# Designing a minibinder against a plasmid replication, integration and excision activator

The target is the plasmid replication, integration and excision activator from Actinomycetes.

Target sequence: MAIKEFIPVRFELVFPHGAYLNSEVMPVFAYEDGKKLGQAVHPETGERIWSVTVIDGDPELKAAQKAVTVKLIAGVQPVPPAAVPGSPFTPVEFTDMVVKPYVAESGFGGGRGRLTWTIQARDIVAATV

Starting binder sequence: HESLSEQLVRIAREEQRLERELSRLESSGDDSPAVRARMAALEREMDRLIAEFERVARELEREQQQ

Predicted structure:
């Protein structure tokens, strides 16, 4: 079962160990019958949809499992914070976060369902470290 | 005072924590009886949380239709 609404949450509920920039902010494209239609827009606000990947700072995660995709809803492409000189890591936070939790099917047939969530935000900013 | 929406987020977060622990145990390669028992307990609790999530989600949907 999937709920229809996104639920407002604080950044620290989703990323209690912080998040670190792992990609550029890229447009999300809409498709119809396999044709690229241009950038996807949010159905309620009409604002453009962007995507960025971050690394979850949770030390209990394996390195390959730390990547998390966050969608950004903004009329203008969000600009991520600049890299910190001398550091391979760029700590970030998201503003106005919302989530839509849902039951996802296992990646293997006949497997257990699992709970996951879609994460949206309005902006990506430098974290206070 | 926890709203239905807050309950859904809490249930999802808790199930995700258990899923992470289960994944860690699975990748450890430890096949001892104690580890197998822990994994089975995690699976049962994850099933319970999914059932609870679905019940709360249905209740929220009913409230939004009123």
């Amino acid at each position: 079962m999937a709920i229809k609404e996104f639920i407002p949450v604080r950044f620290e509920l989703v990323f209690p160990h912080g998040a670190y920039l792992n990609s550029e902010v890229m447009p999300v494209f809409a498709y119809e019958d396999g044709k690229k239609l241009g950038q996807a827009v949010h159905p309620e606000t009409g604002e453009r949809i962007w995507s960025v990947t971050v690394i979850d700072g949770d030390p209990e995660l394996k390195a390959a499992q730390k990547a998390v995709t966050v969608k950004l809803i903004a009329g203008v492409q969000p600009v991520p914070p600049a890299a910190v000189p001398g550091s391979p890591f760029t700590p970030v936070e998201f503003t106005d976060m919302v989530v839509k939790p849902y039951v996802a099917e296992s990646g293997f047939g006949g497997g257990r369902g699992r709970l996951t969530w879609t994460i949206q935000a309005r902006d990506i900013v430098a974290a206070t470290v | 005072h926890e709203s239905l929406s807050e309950q859904l987020v809490r249930i999802a977060r808790e199930e995700q924590r258990l899923e992470r622990e289960l994944s860690r145990l699975e990748s450890s390669g430890d096949d001892s009886p104690a580890v197998r028992a822990r994994m089975a307990a995690l699976e049962r609790e994850m099933d319970r949380l999914i059932a609870e999530f679905e019940r709360v989600a249905r209740e929220l949907e009913r409230e939004q239709q009123q």

Every structure here is computed, and every binding outcome is judged from those models rather than measured.

## Phenylalanine 53 to tryptophan

With phenylalanine 53 changed to tryptophan, the binder likely ranks below the incumbent, the best design so far, which here is the starting sequence. Phe53, on the binder's second helix, rests against target Pro101, Tyr102, Val103 and Leu115. This largely nonpolar patch suits a phenyl ring. The larger indole may not fit, but the candidate cannot be placed reliably on the target, so crowding is only an inference. Phe53 stays.

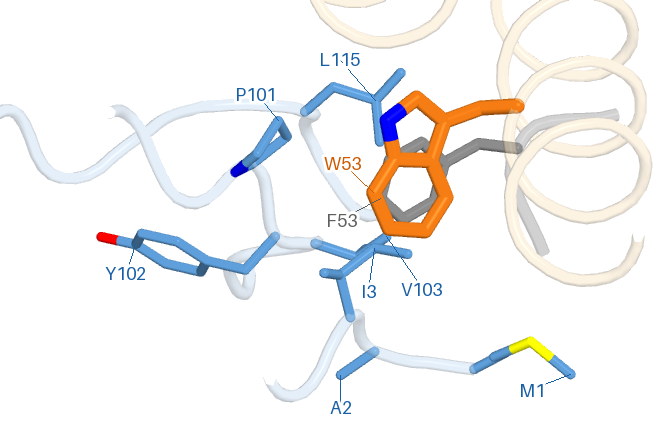
Phenylalanine 53 to tryptophan, with the old side chain in gray, the new one in orange, and target residues, including Pro101, Tyr102, Val103 and Leu115, in blue. Throughout, dashed lines are the polar contacts of just the one model drawn; some don't hold up in repeat predictions, and the text doesn't count them.

## Glutamate 19 to leucine and serine 27 to glycine

In the candidate that changes glutamate 19 to leucine and serine 27 to glycine, the predicted hold on the target is far weaker. On the incumbent's first helix, Glu19 forms a salt bridge with target Arg114, while Ser27 only grazes target Lys62. Leucine cannot pair with a charge, and glycine tends to loosen helices. Either could be responsible, and the candidate's position is too uncertain to tell. Neither change is kept.

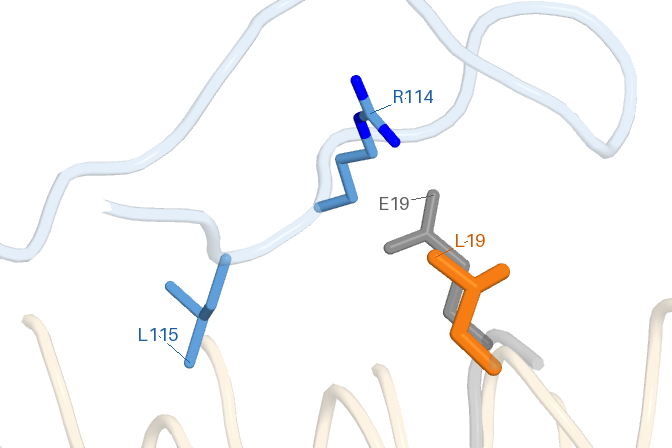
Glutamate 19 to leucine, beside target Arg114 and Leu115.

## Alanine 12 to glutamine

Between the incumbent and the alanine 12 to glutamine candidate, the better predicted binder is the incumbent, by a wide margin. Ala12, on the binder's first helix, sets its methyl group against target Trp117. With glutamine, no dependable binding arrangement emerges. A long polar side chain probably fits poorly where the helix comes so close to an aromatic ring, and the change is dropped.

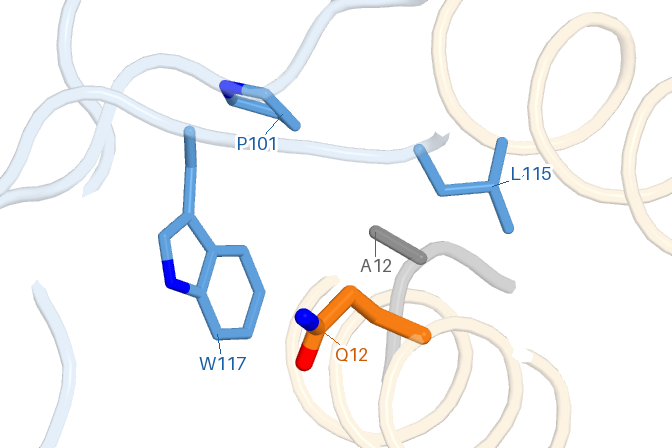
Alanine 12 to glutamine, near target Pro101, Leu115 and Trp117.

## Glutamine 16 to methionine

Changing glutamine 16 to methionine increases the predicted affinity. Gln16, a turn further along the binder's first helix, lies against target Trp117, and Met16 reaches Thr116 as well. A flexible, nonpolar side chain plausibly covers this surface better than an amide does.

Elsewhere, binder Arg24 gains a salt bridge with target Glu60, while binder Leu8 and Ala12 ease away from target Ile7 and Trp117, respectively. This candidate becomes the incumbent.

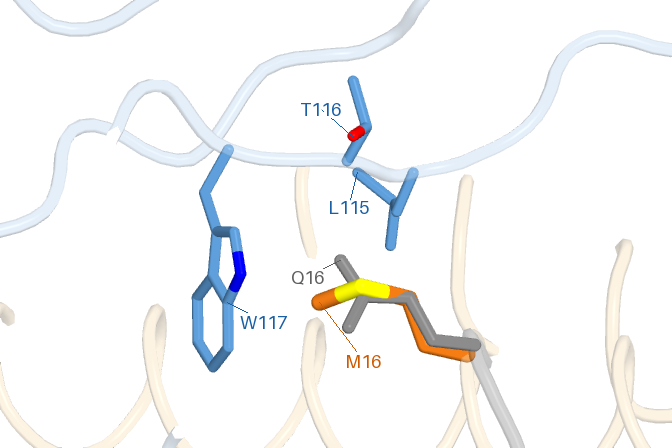
Glutamine 16 to methionine, with target Leu115, Thr116 and Trp117.

## Glutamate 15 to aspartate

With glutamate 15 changed to aspartate, the binder likely ranks above the incumbent. At this first-helix position, either acid touches target Leu115 and hydrogen bonds to its backbone. The only contact lost is the packing of binder Glu19 against target Arg114, so the contacts do not explain the gain. The shorter aspartate may give up less freedom in making the same bond. Asp15 is carried forward with Met16.

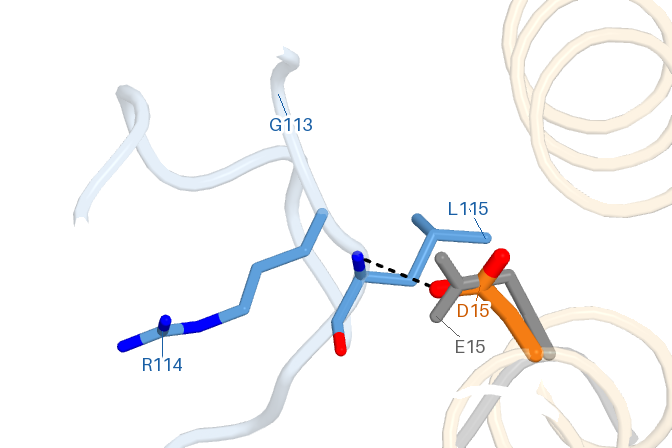
Glutamate 15 to aspartate, alongside target Gly113, Arg114 and Leu115.

## Isoleucine 11 to phenylalanine

In the isoleucine 11 to phenylalanine candidate, the modelled hold on the target is essentially unchanged. Ile11, on the binder's first helix, only brushes target Leu115, and the ring does no more. Extra nonpolar surface presumably adds little unless it is buried against the target. Ile11 stays.

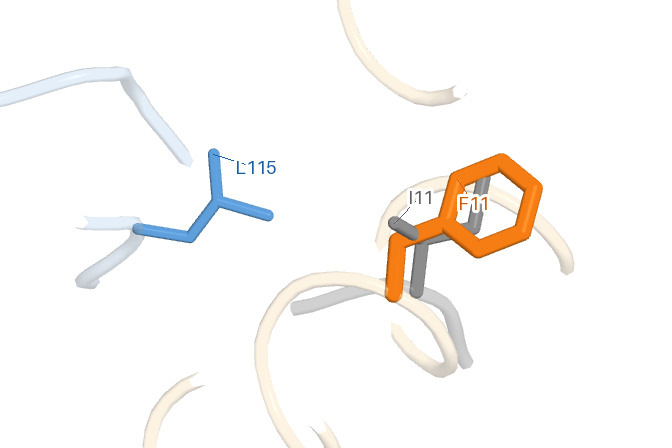
Isoleucine 11 to phenylalanine, shown with target Leu115.

## Glutamate 54 to lysine

Of the incumbent and the glutamate 54 to lysine candidate, neither is clearly the better predicted binder. Glu54, on the binder's second helix, skims target Val103, and lysine skims Met1 too. Binder Glu19 also regains its packing against target Arg114. With no salt bridge to the target at position 54, the sign of the charge seems to matter little. The change is not kept.

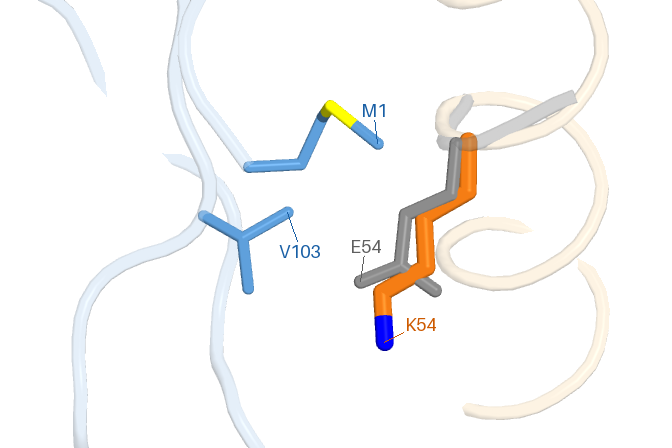
Glutamate 54 to lysine, near target Met1 and Val103.

## Alanine 12 to histidine

Changing alanine 12 to histidine sharply decreases the predicted affinity. In this incumbent, Ala12 lightly touches target Pro101, Leu115 and Trp117, whereas histidine presses against Thr116 and Trp117.

The start of the helix also trades partners. Binder Ser5 and Val9 leave target Ile7, and binder Val9 exchanges the target's own Val9 for Trp117. Binder Glu6 gains a salt bridge with target Arg10 and contact with Leu13. The new contacts bring no net benefit, perhaps because histidine, like glutamine, is too large and polar here. The incumbent stands.

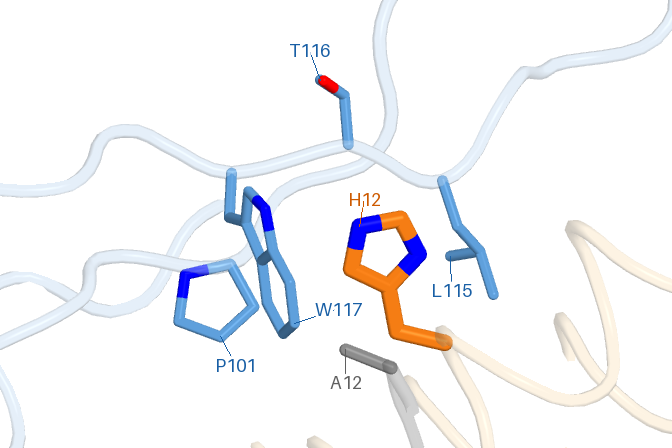
Alanine 12 to histidine, with target Pro101, Leu115, Thr116 and Trp117.

## Serine 23 to aspartate

With serine 23 changed to aspartate, the binder likely ranks alongside the incumbent. Ser23, late in the binder's first helix, hydrogen bonds to target Lys62, while aspartate bonds to target Gln65 instead. The exchange of polar partners appears roughly even, and Ser23 remains.

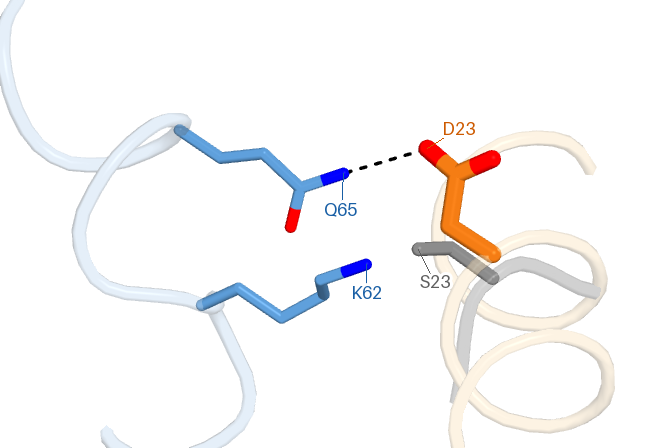
Serine 23 to aspartate, beside target Lys62 and Gln65.

## Leucine 49 to phenylalanine

In the leucine 49 to phenylalanine candidate, the computed hold on the target is about the same. Either side chain at this second-helix position makes only glancing contact with target Leu115, although the candidate restores the packing of binder Glu19 against target Arg114. As at position 11, a ring on the fringe seems to find little to cover. Leu49 is retained.

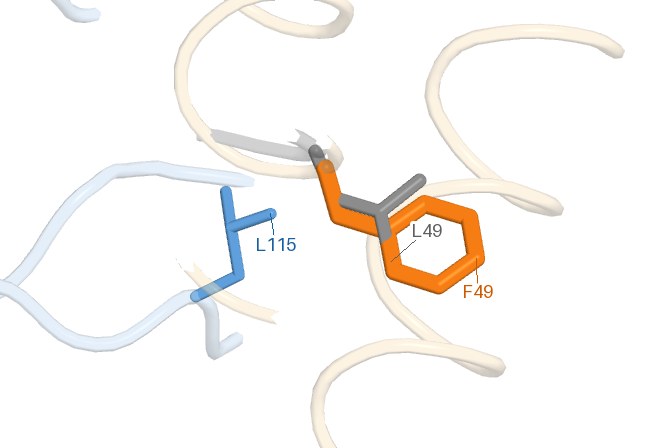
Leucine 49 to phenylalanine, shown with target Leu115.

## Alanine 12 to valine and arginine 20 to alanine

Between the incumbent and a candidate that changes alanine 12 to valine and arginine 20 to alanine, the better predicted binder is the candidate. Binder Val12 nestles against target Leu115, Thr116 and Trp117, where alanine made only light contact. Further along the first helix, Ala20 gives up the arginine's salt bridge with target Asp58 but still touches Leu61.

Binder Glu6 and Val9 gain contact with target Leu13 and Trp117, respectively, while binder Ser5 and Val9 leave target Ile7. Binder Arg13 trades contact with target Leu13 for a hydrogen bond to the backbone of Val14.

Compact, nonpolar valine may fill a space that glutamine and histidine overfill, but neither change is tested alone, so neither can take the credit. Both enter the new incumbent.

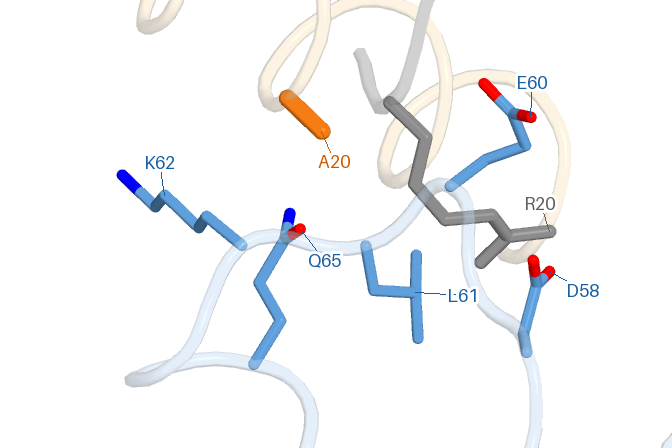
Arginine 20 to alanine, near target Asp58, Glu60, Leu61, Lys62 and Gln65.

## Glutamate 19 to aspartate and glutamate 54 to lysine

Changing glutamate 19 to aspartate and glutamate 54 to lysine maintains the predicted affinity. Binder Glu19 now forms a salt bridge with target Lys62 and a hydrogen bond with Gln65. Aspartate keeps both and adds a bridge to target Arg114, while binder Lys54 settles against target Met1.

Binder Ser23 gains a hydrogen bond to target Lys62, but target Arg112 loses a backbone hydrogen bond with binder Glu43 and contact with binder Met46. Gains and losses may cancel, and neither change is adopted.

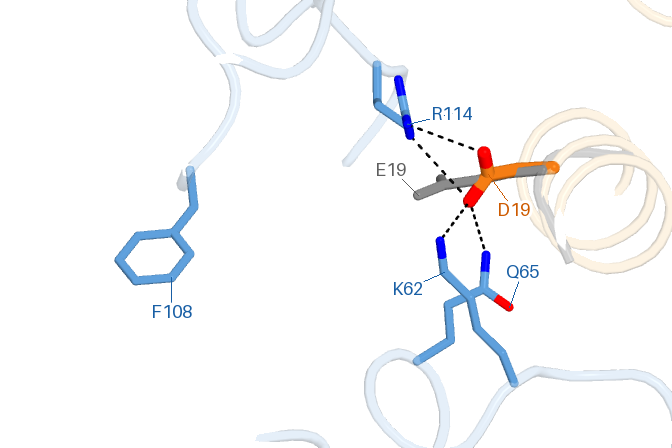
Glutamate 19 to aspartate, with target Lys62, Gln65, Phe108 and Arg114.

## Methionine 39 to lysine and glutamate 61 to alanine

With methionine 39 changed to lysine and glutamate 61 to alanine, the binder likely ranks level with the incumbent. Both positions are on the second helix, and 39 has no lasting contact with the target before or after. Binder Glu61 grazes the target from Met1 to Lys4, whereas alanine rests on Met1. Such a contact with a chain end is probably worth little. The incumbent stays.

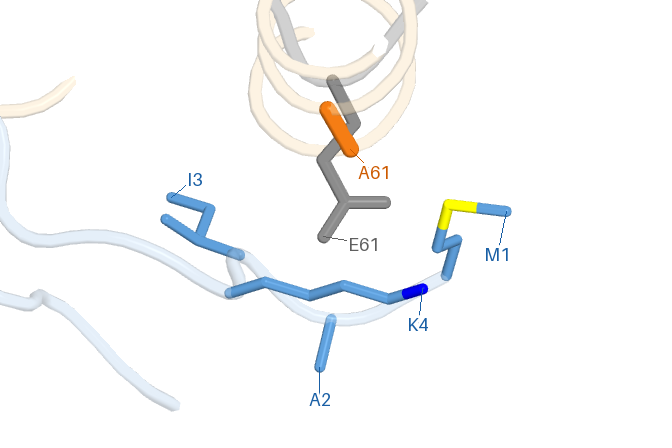
Glutamate 61 to alanine, beside target Met1, Ala2, Ile3 and Lys4.

## Leucine 8 to valine and phenylalanine 53 to leucine

In the candidate that changes leucine 8 to valine and phenylalanine 53 to leucine, the expected hold on the target is much the same. Position 8, on the first helix, moves from target Ile3 to Ile7 and Pro101. Binder Leu53 keeps target Pro101 and Leu115 but no longer reaches Tyr102 or Val103.

Binder Met16, Met46 and Ile50 also lose packing against target Gln65, Arg112 and Gly113, respectively. The smaller nonpolar pair apparently covers enough of the surface, but it is not carried forward.

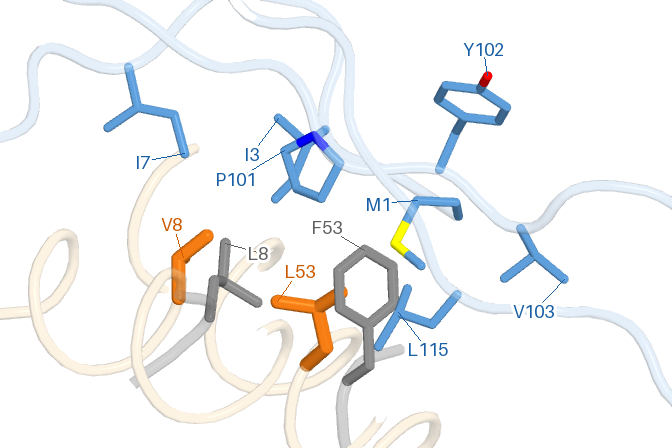
Phenylalanine 53 to leucine and leucine 8 to valine, with target residues including Ile3, Ile7, Pro101, Val103 and Leu115.

## Glutamate 19 to aspartate and arginine 58 to alanine

Of the incumbent and a candidate that changes glutamate 19 to aspartate and arginine 58 to alanine, neither is predicted to bind appreciably better. Binder Asp19 again bonds with target Lys62, Gln65 and Arg114. On the second helix, removing Arg58 costs only a faint touch on target Met1.

Binder Ser23 gains its bond to target Lys62, while binder Glu43 loses its packing and backbone hydrogen bond with target Arg112. This looks like another even trade, and both changes are set aside.

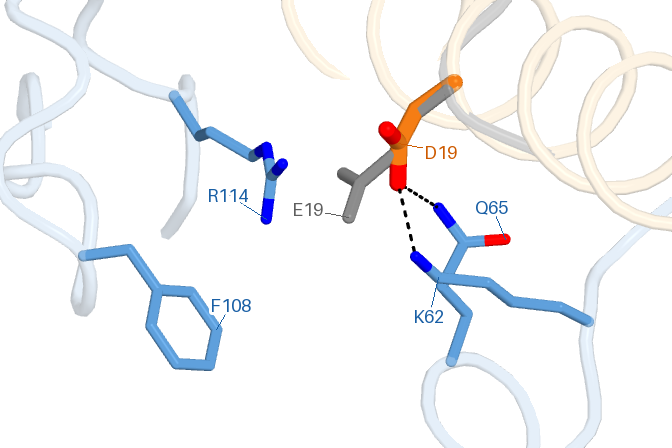
Glutamate 19 to aspartate, near target Lys62, Gln65, Phe108 and Arg114.

## Glutamate 19 to methionine

Changing glutamate 19 to methionine decreases the predicted affinity. The salt bridge to target Lys62 and the hydrogen bond to Gln65 disappear, leaving methionine lying against target Arg114. Binder Met16 also loses its packing against target Gln65. This polar, positively charged site appears to prefer an acid, which would also fit the earlier candidate containing leucine. The binder keeps Glu19.

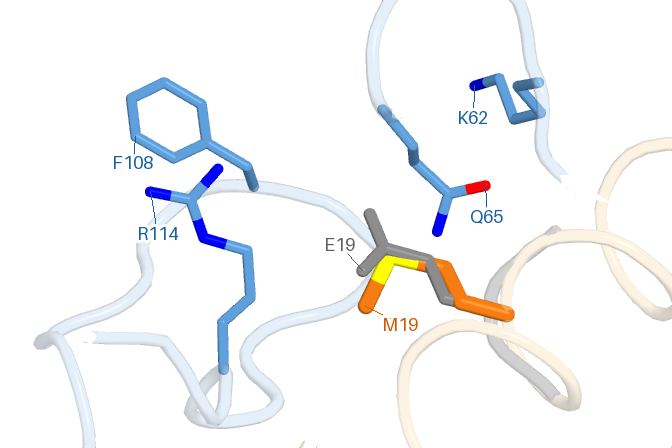
Glutamate 19 to methionine, with target Lys62, Gln65, Phe108 and Arg114.

## Leucine 8 to phenylalanine

With leucine 8 changed to phenylalanine, the binder likely ranks below the incumbent. Leucine's contact with target Ile3 gives way to contacts with Ile7 and Pro101, and binder Glu6 parts from target Leu13. Valine reaches the same partners without a net penalty in its paired candidate, so the switch alone is an unlikely explanation. The ring's bulk may disturb the seating of the helix. Leu8 stays.

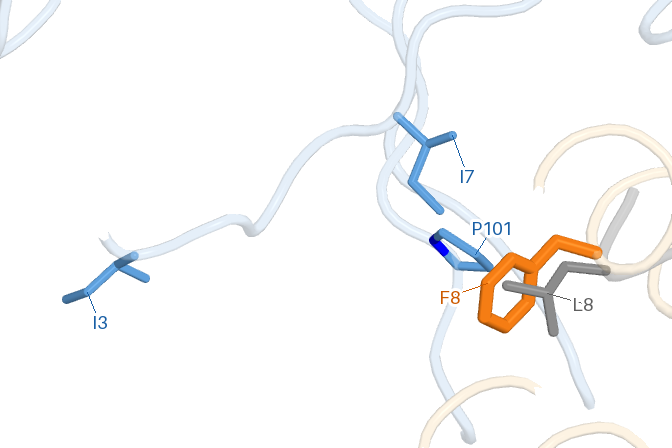
Leucine 8 to phenylalanine, beside target Ile3, Ile7 and Pro101.

## Methionine 16 to tyrosine

In the methionine 16 to tyrosine candidate, the predicted hold on the target is weaker. Binder Met16 by now lies against target Leu61 and Gln65. Tyrosine preserves a backbone hydrogen bond with Gln65 but abandons that packing to touch and hydrogen bond with target Thr116. Binder Leu60 also leaves target Ile7. A rigid ring with a polar tip probably adapts less well than methionine, which is retained.

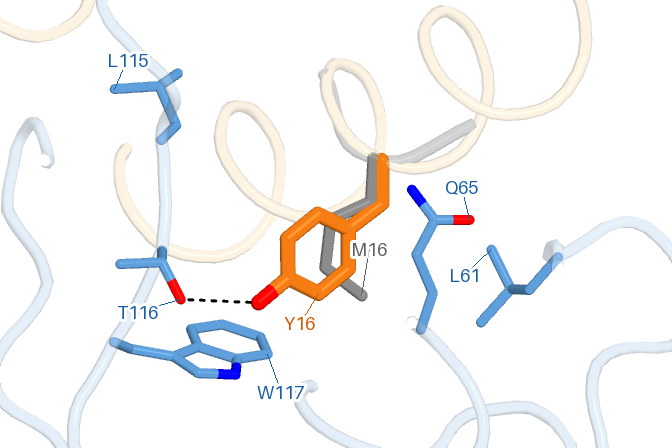
Methionine 16 to tyrosine, with target Leu61, Gln65, Leu115, Thr116 and Trp117.

## Glutamate 19 to aspartate

Of the incumbent and the candidate changing only glutamate 19 to aspartate, neither stands out as the better predicted binder. Aspartate keeps the bonds to target Lys62 and Gln65, shifts its packing from Lys62 to Arg114, and forms a salt bridge there too. Binder Glu6 gains a salt bridge with target Arg10, and binder Ser23 a hydrogen bond with target Lys62. These added polar links may do little more than replace interactions with water. The incumbent is kept.

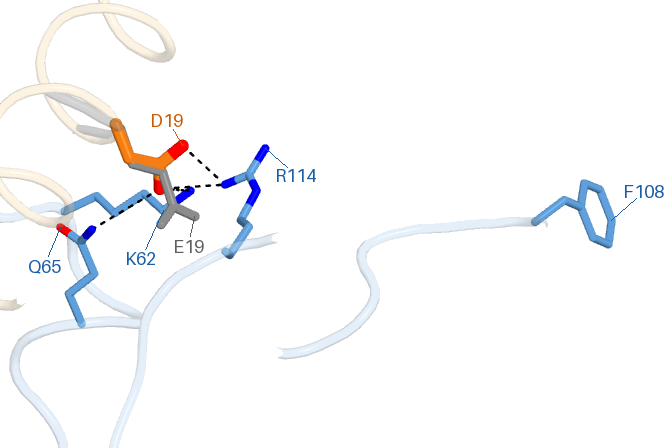
Glutamate 19 to aspartate, beside target Lys62, Gln65, Phe108 and Arg114.

## The resulting design

The best design combines alanine 12 to valine, glutamate 15 to aspartate, glutamine 16 to methionine and arginine 20 to alanine. It is predicted to bind far better than the starting design, and its interface is modelled with confidence.

Final binder sequence: HESLSEQLVRIVREDMRLEAELSRLESSGDDSPAVRARMAALEREMDRLIAEFERVARELEREQQQ

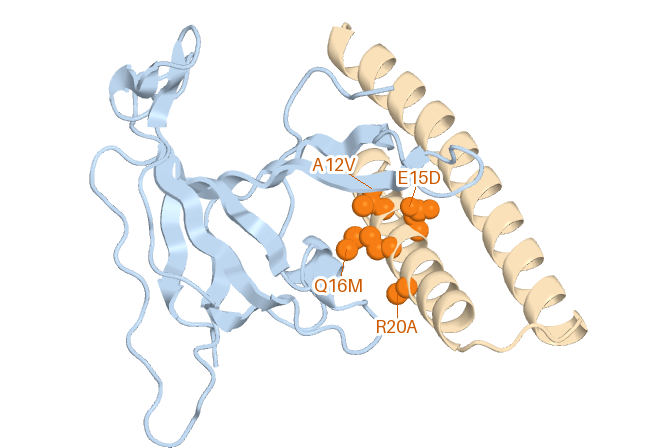
The whole final complex, with the target in pale blue, the binder in pale orange, and the side chains that differ from the start as orange spheres.

## What the predictions favor

The predictions favor compact or flexible nonpolar side chains at the center of the first helix's binding face. Binder position 12 suits a small one against target Leu115, Thr116 and Trp117, with valine favored when paired with alanine at 20. Methionine does best of the residues tried at 16, ending beside target Leu61 and Gln65. Binder Leu8 covers target Ile3, while Phe53 on the second helix covers target Pro101 to Val103 and Leu115. Valine at 8 and leucine at 53 are tolerated together.

Acids are favored beside this core: aspartate at 15 for the backbone of target Leu115, and either glutamate or aspartate at 19 for target Lys62 and Gln65. The final model also pairs binder Arg13 with target Asp56 and Asp58, binder Glu43 and Asp47 with target Arg112, and binder Ile50 with target Gly113 and Leu115, although no candidate tests those positions.

Larger rings at 11 and 49 and charge changes at the margins bring no predicted gain. The predictions weigh against a nonpolar residue at 19, against phenylalanine at 8, tyrosine at 16 and tryptophan at 53, and heavily against larger polar side chains at 12.